# Nanobody mutations at a mixed charged and nonpolar surface of a DUF5675 protein

The site on this DUF5675 family protein from Algoriphagus posed a problem of mixed chemistry. Its strands placed nonpolar side chains among basic and acidic ones, with backbone groups exposed alongside. A binder had to cover the nonpolar patches while accommodating charges of both signs.

Target sequence: MNRLILNREVKSLIQTQGRFRLMDKHGQCIYECYTLELPWMDNQVGKSCIPPGEYRLAHRRSPKYGDHIHVMEVPGRSYILIHPANFVTQLRGCIAVGEKRMDINGDGVPDVANSRKALERLLPLISNGDKLIVL

Starting nanobody (VHH): EVQLVESGGGVVQPGGSLRLSCVASRIKLSDYATAWYRQTPGNQRDWLATIDSDGNTFYADSVKGRFTVSRDNAKNTVYLQMNSLRPEDTALYYCRDGYYGYWGQGTLVTVSS

Co-folded model of the target and the binder:
């Protein structure tokens, strides 16, 4: 069973920057990408990243995002997803992924780039029931 | 409030070994993931190893094969066994809980030739 490890590296009042490391059953890192989340705001719906913990992952599909990933059973939250996005302003508690960290819109705040490509590479490596470890 | 206390750091020669401890209060470490990190001045904390609630262990490539994370549930303690130490392993070592994400104060490891 694979493990997706989210390491939150830089926390600010406006966003949380991190990395995903996908570890296979042998403990080898088989994919790595950047993440972007809201700041921690006491798990408030629409305003906060999710709490540290261990969560189960499932594939999900919707008209808005196409194929993506559902982070299941987050206390007090619903529809926490790993989906394409570049900027923190596009998030309401979900986790954006990207292959590059850069200031796309010139506001002096790092964003994530190549978000859809990052998700497309991550999706086939995740099976339903795989664990996300948020640190 | 949750507290984590790291200990076991010290000065060791290259090729030597140390065992670090992370003792927790007000949280049962067997219910959550626990991770080890290290930090050198002016840099972000680097992830080293994680033990999850099921006891599975994961390592960064830089320490795989040299470091081993383990947990003693009776003592509510997570360990980092560090073997074959190198000068570049010199750092302040922290544990982090997987429930609140708190850090301990750190324990210093110095590997000097």
């Amino acid at each position: 069973m694979n493990r997706l490890i989210l390491n939150r590296e830089v926390k600010s009042l406006i966003q949380t920057q991190g990395r995903f490391r996908l570890m296979d059953k042998h403990g080898q890192c088989i994919y790595e990408c950047y993440t972007l989340e809201l700041p921690w705001m006491d798990n408030q719906v629409g305003k906060s990243c999710i709490p540290p913990g261990e969560y189960r992952l499932a594939h999900r599909r919707s008209p808005k995002y196409g194929d993506h990933i559902h982070v299941m059973e987050v206390p007090g939250r619903s529809y926490i997803l790993i989906h394409p996005a570049n900027f923190v302003t596009q998030l309401r508690g979900c986790i954006a992924v990207g292959e590059k960290r850069m200031d796309i819109n010139g506001d002096g705040v790092p964003d994530v780039a190549n978000s859809r490509k990052a998700l497309e590479r991550l999706l086939p490596l995740i099976s339903n029931g795989d664990k996300l470890i948020v640190l | 409030e949750v507290q984590l206390v790291e200990s076991g750091g010290g000065v060791v020669q290259p090729g030597g070994s140390l065992r670090l401890s992370c003792v927790a209060s007000r949280i049962k470490l067997s219910d959550y993931a626990t991770a080890w990190y290290r930090q050198t001045p002016g840099n972000q904390r680097d992830w080293l190893a994680t033990i999850d609630s099921d006891g599975n262990t994961f390592y960064a490539d830089s320490v795989k094969g040299r470091f081993t994370v383990s947990r003693d549930n009776a003592k509510n303690t997570v360990y980092l066994q560090m073997n074959s130490l190198r000068p570049e392993d010199t750092a302040l070592y922290y544990c982090r809980d997987g429930y609140y994400g708190y850090w301990g104060q750190g324990t210093l490891v110095t590997v000097s030739s």

Residues were numbered sequentially along each chain, without an antibody numbering scheme. All structures and outcomes came from computation, and nothing was measured in the laboratory.

In the starting model, the nanobody's CDR2 residues Asp52 and Asp54 formed salt bridges with target Lys131, and Asp52 also paired with target Arg3. Binder Trp47 and Phe58 covered the area around target Ile5, while binder Ala35 and Arg96 met the target's terminal Leu135. Each candidate was made from, and compared with, the baseline, meaning the best design up to that point.

## F58L

F58L, in CDR2, was predicted to improve binding greatly. Leu58 lay against the same target residues as Phe58 had: Arg3, Ile5 and Met23. Nearby, binder Asn56 gained contact with target Arg3, although binder Asp54 approached the like charge of target Glu54. The smaller aliphatic side chain may have let the loop settle more closely, but the contacts did not establish a cause. This candidate became the baseline.

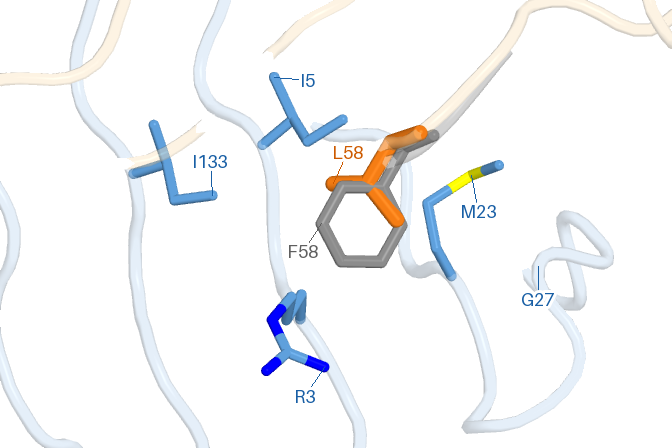
F58L is shown with target Arg3, Ile5 and Met23, with the old side chain in gray, the new one in orange and target residues in blue. The close-ups each come from a single predicted structure, whose polar contacts are dashed; some don't hold up in repeat predictions, and the text doesn't count them.

## A33Y

With A33Y, in CDR1, the modelled interface deteriorated sharply. Tyr33 kept the backbone hydrogen bond that Ala33 had made to target Glu54, spread over target Gly53, Glu54 and Ile133 through Leu135, and bonded to the Val134 backbone. Binder Trp47, however, exchanged target Arg21 for Leu135, binder Ala35 left Leu135, and binder Tyr37 lost its hydrogen bond to target Asn7. The ring apparently made its contacts at its neighbors' expense, and Ala33 was retained.

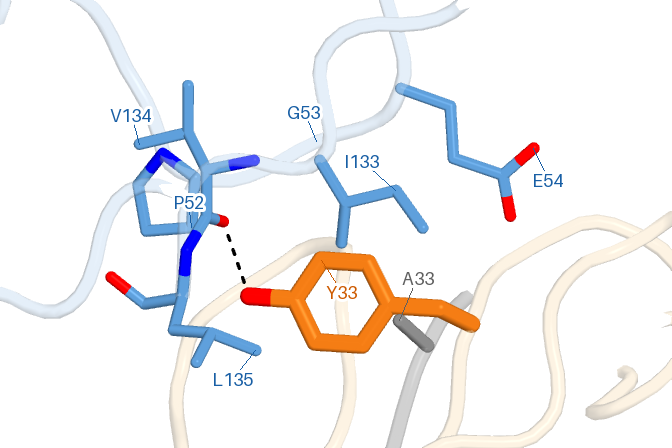
A33Y is shown with target Gly53, Glu54, Ile133, Val134 and Leu135.

## Y99K

Predicted affinity was much higher with Y99K, in CDR3. Both the tyrosine and the lysine only grazed target Pro52, and no new interaction appeared, so the contacts did not explain the gain. Lys99 was carried forward.

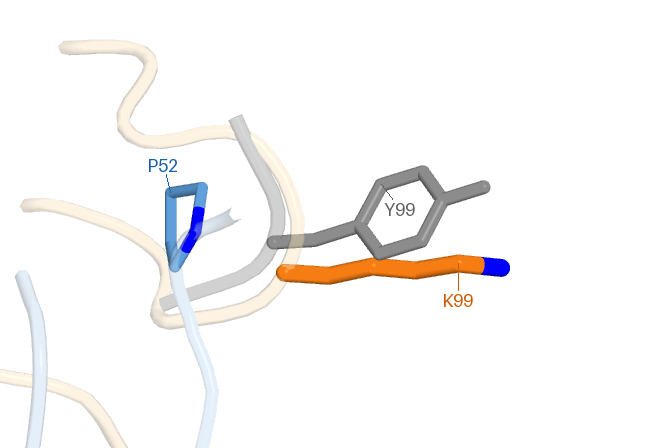
Y99K is shown with target Pro52.

## L58P

L58P, in CDR2, was disfavored by the calculation. Pro58 still touched target Ile5 and Met23 but no longer reached Arg3, which instead formed a hydrogen bond with binder Asn56. Proline is shorter than leucine and restricts the backbone, and either property could have mattered. Together with the phenylalanine result, this suggested a preference for a medium-sized aliphatic side chain. Leu58 stayed.

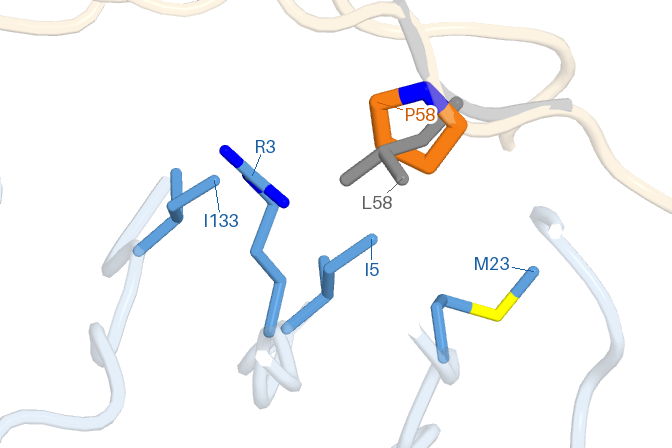
L58P is shown with target Arg3, Ile5 and Met23.

## Y32H + R96K

Y32H + R96K, in CDR1 and CDR3 respectively, was predicted to improve binding. His32, like Tyr32, made only marginal contact with target Glu54. Lys96, like Arg96, rested against target Leu135 and held a positive charge near target Lys11, so that potential repulsion remained. The contacts offered no explanation, and neither mutation could be credited separately. Both entered the baseline.

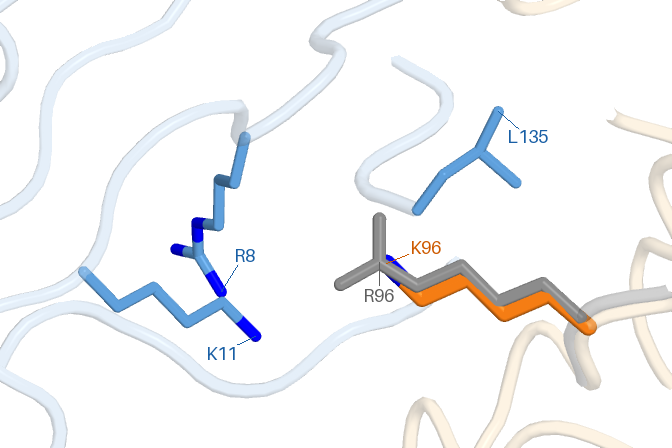
R96K is shown with target Arg8, Lys11 and Leu135.

## D52Y

The calculation strongly disfavored D52Y, in CDR2. Asp52 had bridged target Arg3 and Lys131, despite lying near the acidic target Glu54. With tyrosine, the nanobody could not be placed reliably, so no new contacts could be assigned. Loss of the carboxylate between two basic side chains was a plausible cause, possibly compounded by bulk. The baseline was unchanged.

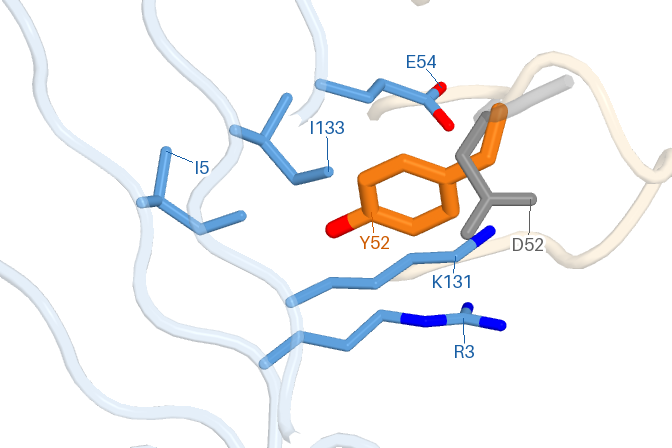
D52Y is shown with target Arg3, Glu54 and Lys131.

## T50V + D52G

Predicted affinity was far lower for the CDR2 pair T50V + D52G, and again no dependable binding arrangement emerged. Thr50 had lightly touched target Ile133 and Leu135, and valine replaced its hydroxyl with a methyl group. Glycine removed the carboxylate that had paired with target Arg3 and Lys131. The result fitted a need for that charge, but the two effects could not be separated. Neither mutation was kept.

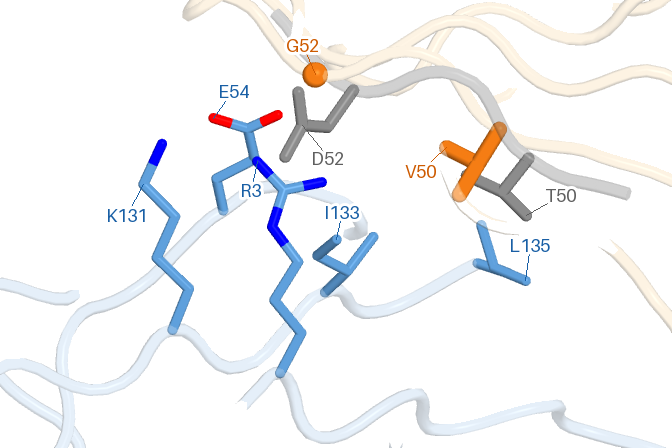
T50V + D52G is shown with target Arg3, Lys131, Ile133 and Leu135.

## H32F

H32F, in CDR1, left predicted binding essentially unchanged. Phenylalanine brushed target Glu54 just as histidine had, suggesting that this peripheral position was indifferent to the ring's polarity. His32 remained in the baseline.

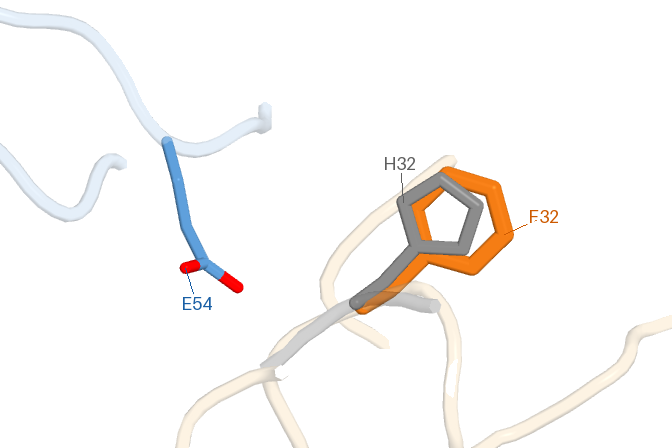
H32F is shown with target Glu54.

## S53Y

S53Y, in CDR2, was predicted to impair binding. Ser53 had held target Glu54 through both its backbone and its side chain, whereas Tyr53 kept only the backbone hydrogen bond. Binder Trp47 also lost contact with target Asn7. Tyrosine has a hydroxyl too, but it probably lay too far from the backbone to replace that of serine. Ser53 was retained.

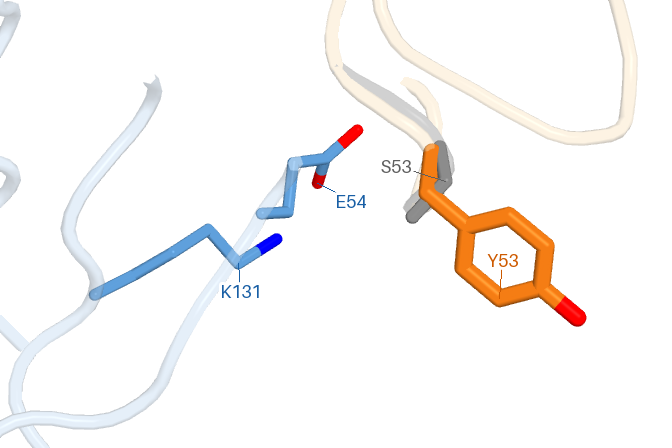
S53Y is shown with target Glu54 and Lys131.

## Y100L

The calculation was indifferent to Y100L, in CDR3. Both side chains made only slight contact with target Pro52, so the aromatic ring appeared to offer little that leucine could not. The baseline kept Tyr100.

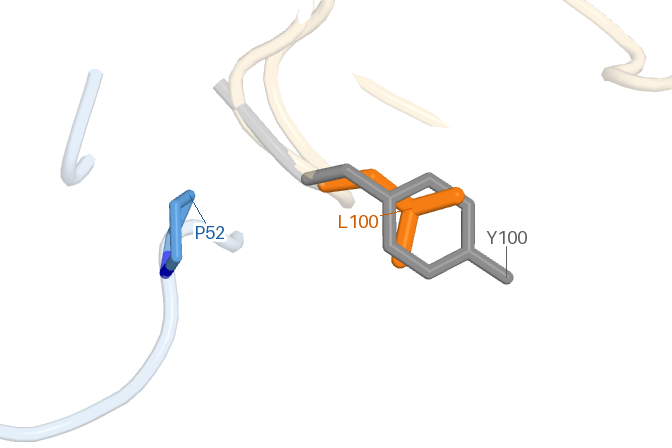
Y100L is shown with target Pro52.

## A35I

A35I, in CDR1, caused a large deterioration of the modelled interface. Ala35 had sat against target Leu135, but Ile35 met target Pro52 as the nanobody shifted. Binder Trp47 moved from target Ile5 and Asn7 to Leu135, and binder Tyr37 lost its bond to Asn7. New hydrogen bonds, from binder Ser53 to target Lys131 and from binder Lys96 to the Pro52 backbone, did not compensate. The space beside Leu135 seemed too tight for a branched side chain, and Ala35 stayed.

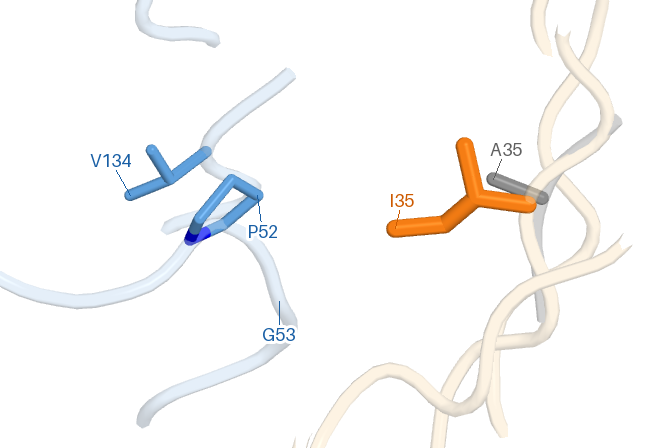
A35I is shown with target Pro52, Gly53 and Val134, with the old binder laid onto the new pose.

## G98Y

G98Y, in CDR3, was predicted to impair binding severely. Gly98 had formed a backbone-to-backbone hydrogen bond with target Gly53. In a displaced pose, Tyr98 paired with the backbone of target Glu54 instead, bonded to the Val134 backbone and covered Pro52, Gly53, Ile133 and Leu135.

Binder Lys96 gained contact with target Pro52, and binder Trp47 again traded Ile5 for Leu135. The contact between binder Ala35 and Leu135 disappeared, as did the bond between binder Tyr37 and target Asn7. Glycine probably allowed a close backbone approach that left no room for a ring, and it was retained.

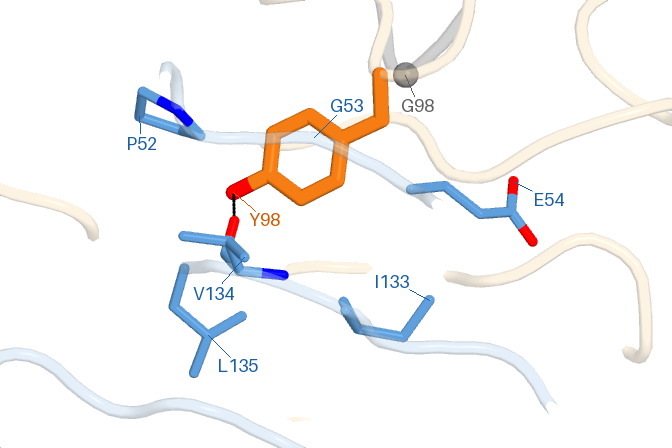
G98Y is shown with target Pro52, Gly53, Glu54 and Ile133 through Leu135, with the old binder laid onto the new pose.

## N56D

Predicted affinity stayed about the same with N56D, in CDR2. Asn56 had leaned against target Arg3, and Asp56 formed a salt bridge with it. Because binder Asp52 already paired with that arginine, a second carboxylate may have added too little to offset its desolvation. The mutation was not adopted.

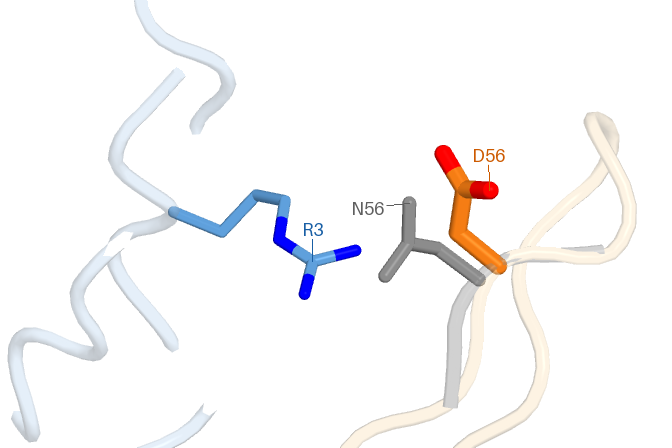
N56D is shown with target Arg3.

## T50I

T50I, in CDR2, was heavily disfavored by the calculation. Thr50 had only just reached target Ile133 and Leu135, yet the isoleucine candidate yielded no trustworthy complex. Added bulk or loss of the hydroxyl could have been responsible, and the light contacts did not distinguish between them. The result also cautioned against attributing the T50V + D52G outcome to position 52 alone. Thr50 stayed.

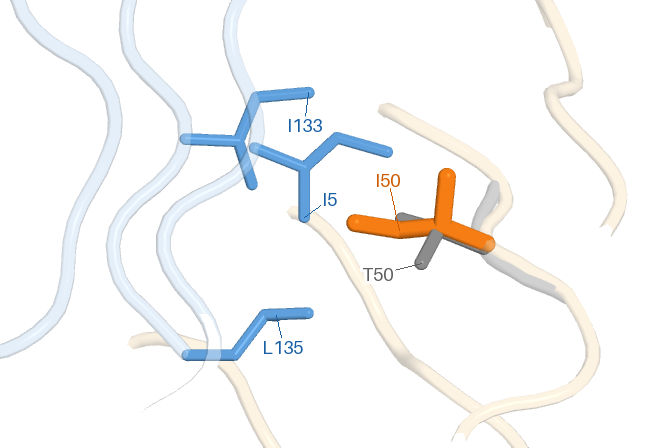
T50I is shown with target Ile5, Ile133 and Leu135, with the variant laid onto the earlier design's pose.

## D52W

Predicted affinity fell steeply with D52W, in CDR2, and the nanobody's placement was again uncertain. Tryptophan could not reproduce the salt bridges from Asp52 to target Arg3 and Lys131. Every replacement tried here had removed the negative charge, making that the simplest shared explanation. Asp52 was retained.

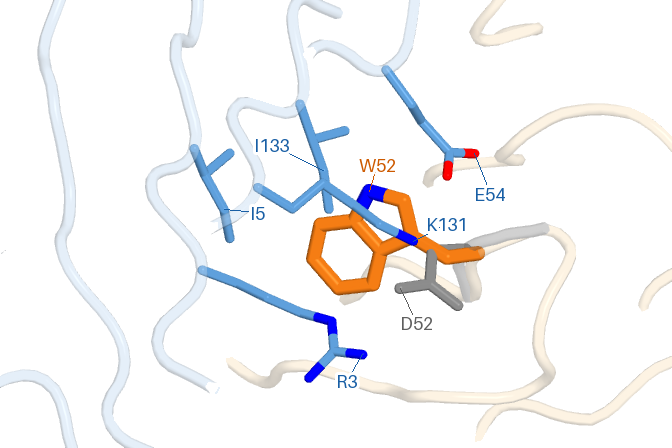
D52W is shown with target Arg3, Glu54 and Lys131.

## Final design and preferences of the site

The best design carried Y32H + F58L + R96K + Y99K. Its interface was modelled with confidence, and its predicted binding was far better than that of the starting nanobody.

Final sequence: EVQLVESGGGVVQPGGSLRLSCVASRIKLSDHATAWYRQTPGNQRDWLATIDSDGNTLYADSVKGRFTVSRDNAKNTVYLQMNSLRPEDTALYYCKDGKYGYWGQGTLVTVSS

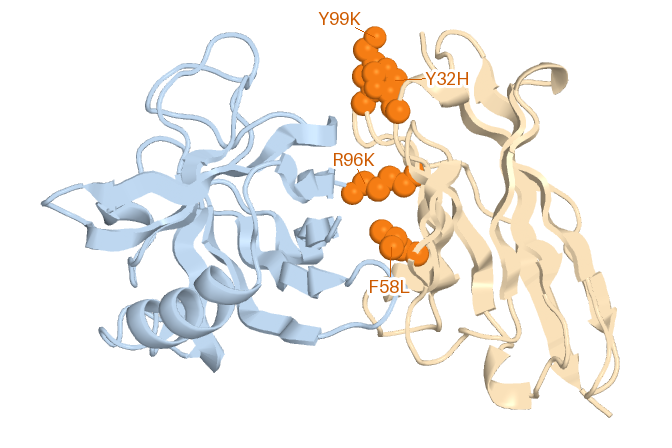
The whole final complex is shown with the target in pale blue, the binder in pale orange and the side chains that differ from the start as orange spheres.

The predictions favored a binder with aspartate at position 52, between target Arg3 and Lys131, serine at 53 to hydrogen-bond with target Glu54, and leucine at 58 over target Ile5 and Met23. Framework Trp47 covered target Ile5, Asn7 and Arg21, and framework Tyr37 bonded to Asn7, although neither was mutated. Lysine was favored at binder position 99 for reasons the contacts did not reveal, and His32 and Lys96 were supported only as a pair. Positions 32, 56 and 100 tolerated the alternatives tried.

The calculations argued against removing the charge at binder position 52, placing proline at 58, or enlarging Ala33, Ala35, Thr50, Ser53 or Gly98. At positions 33, 35 and 98, larger side chains made new contacts but disturbed the framework's hold around target Asn7. Overall, the predictions favored compact side chains along the target's Gly53, Glu54 and terminal residues, which preserved the charge pairing and packing on the rest of the surface.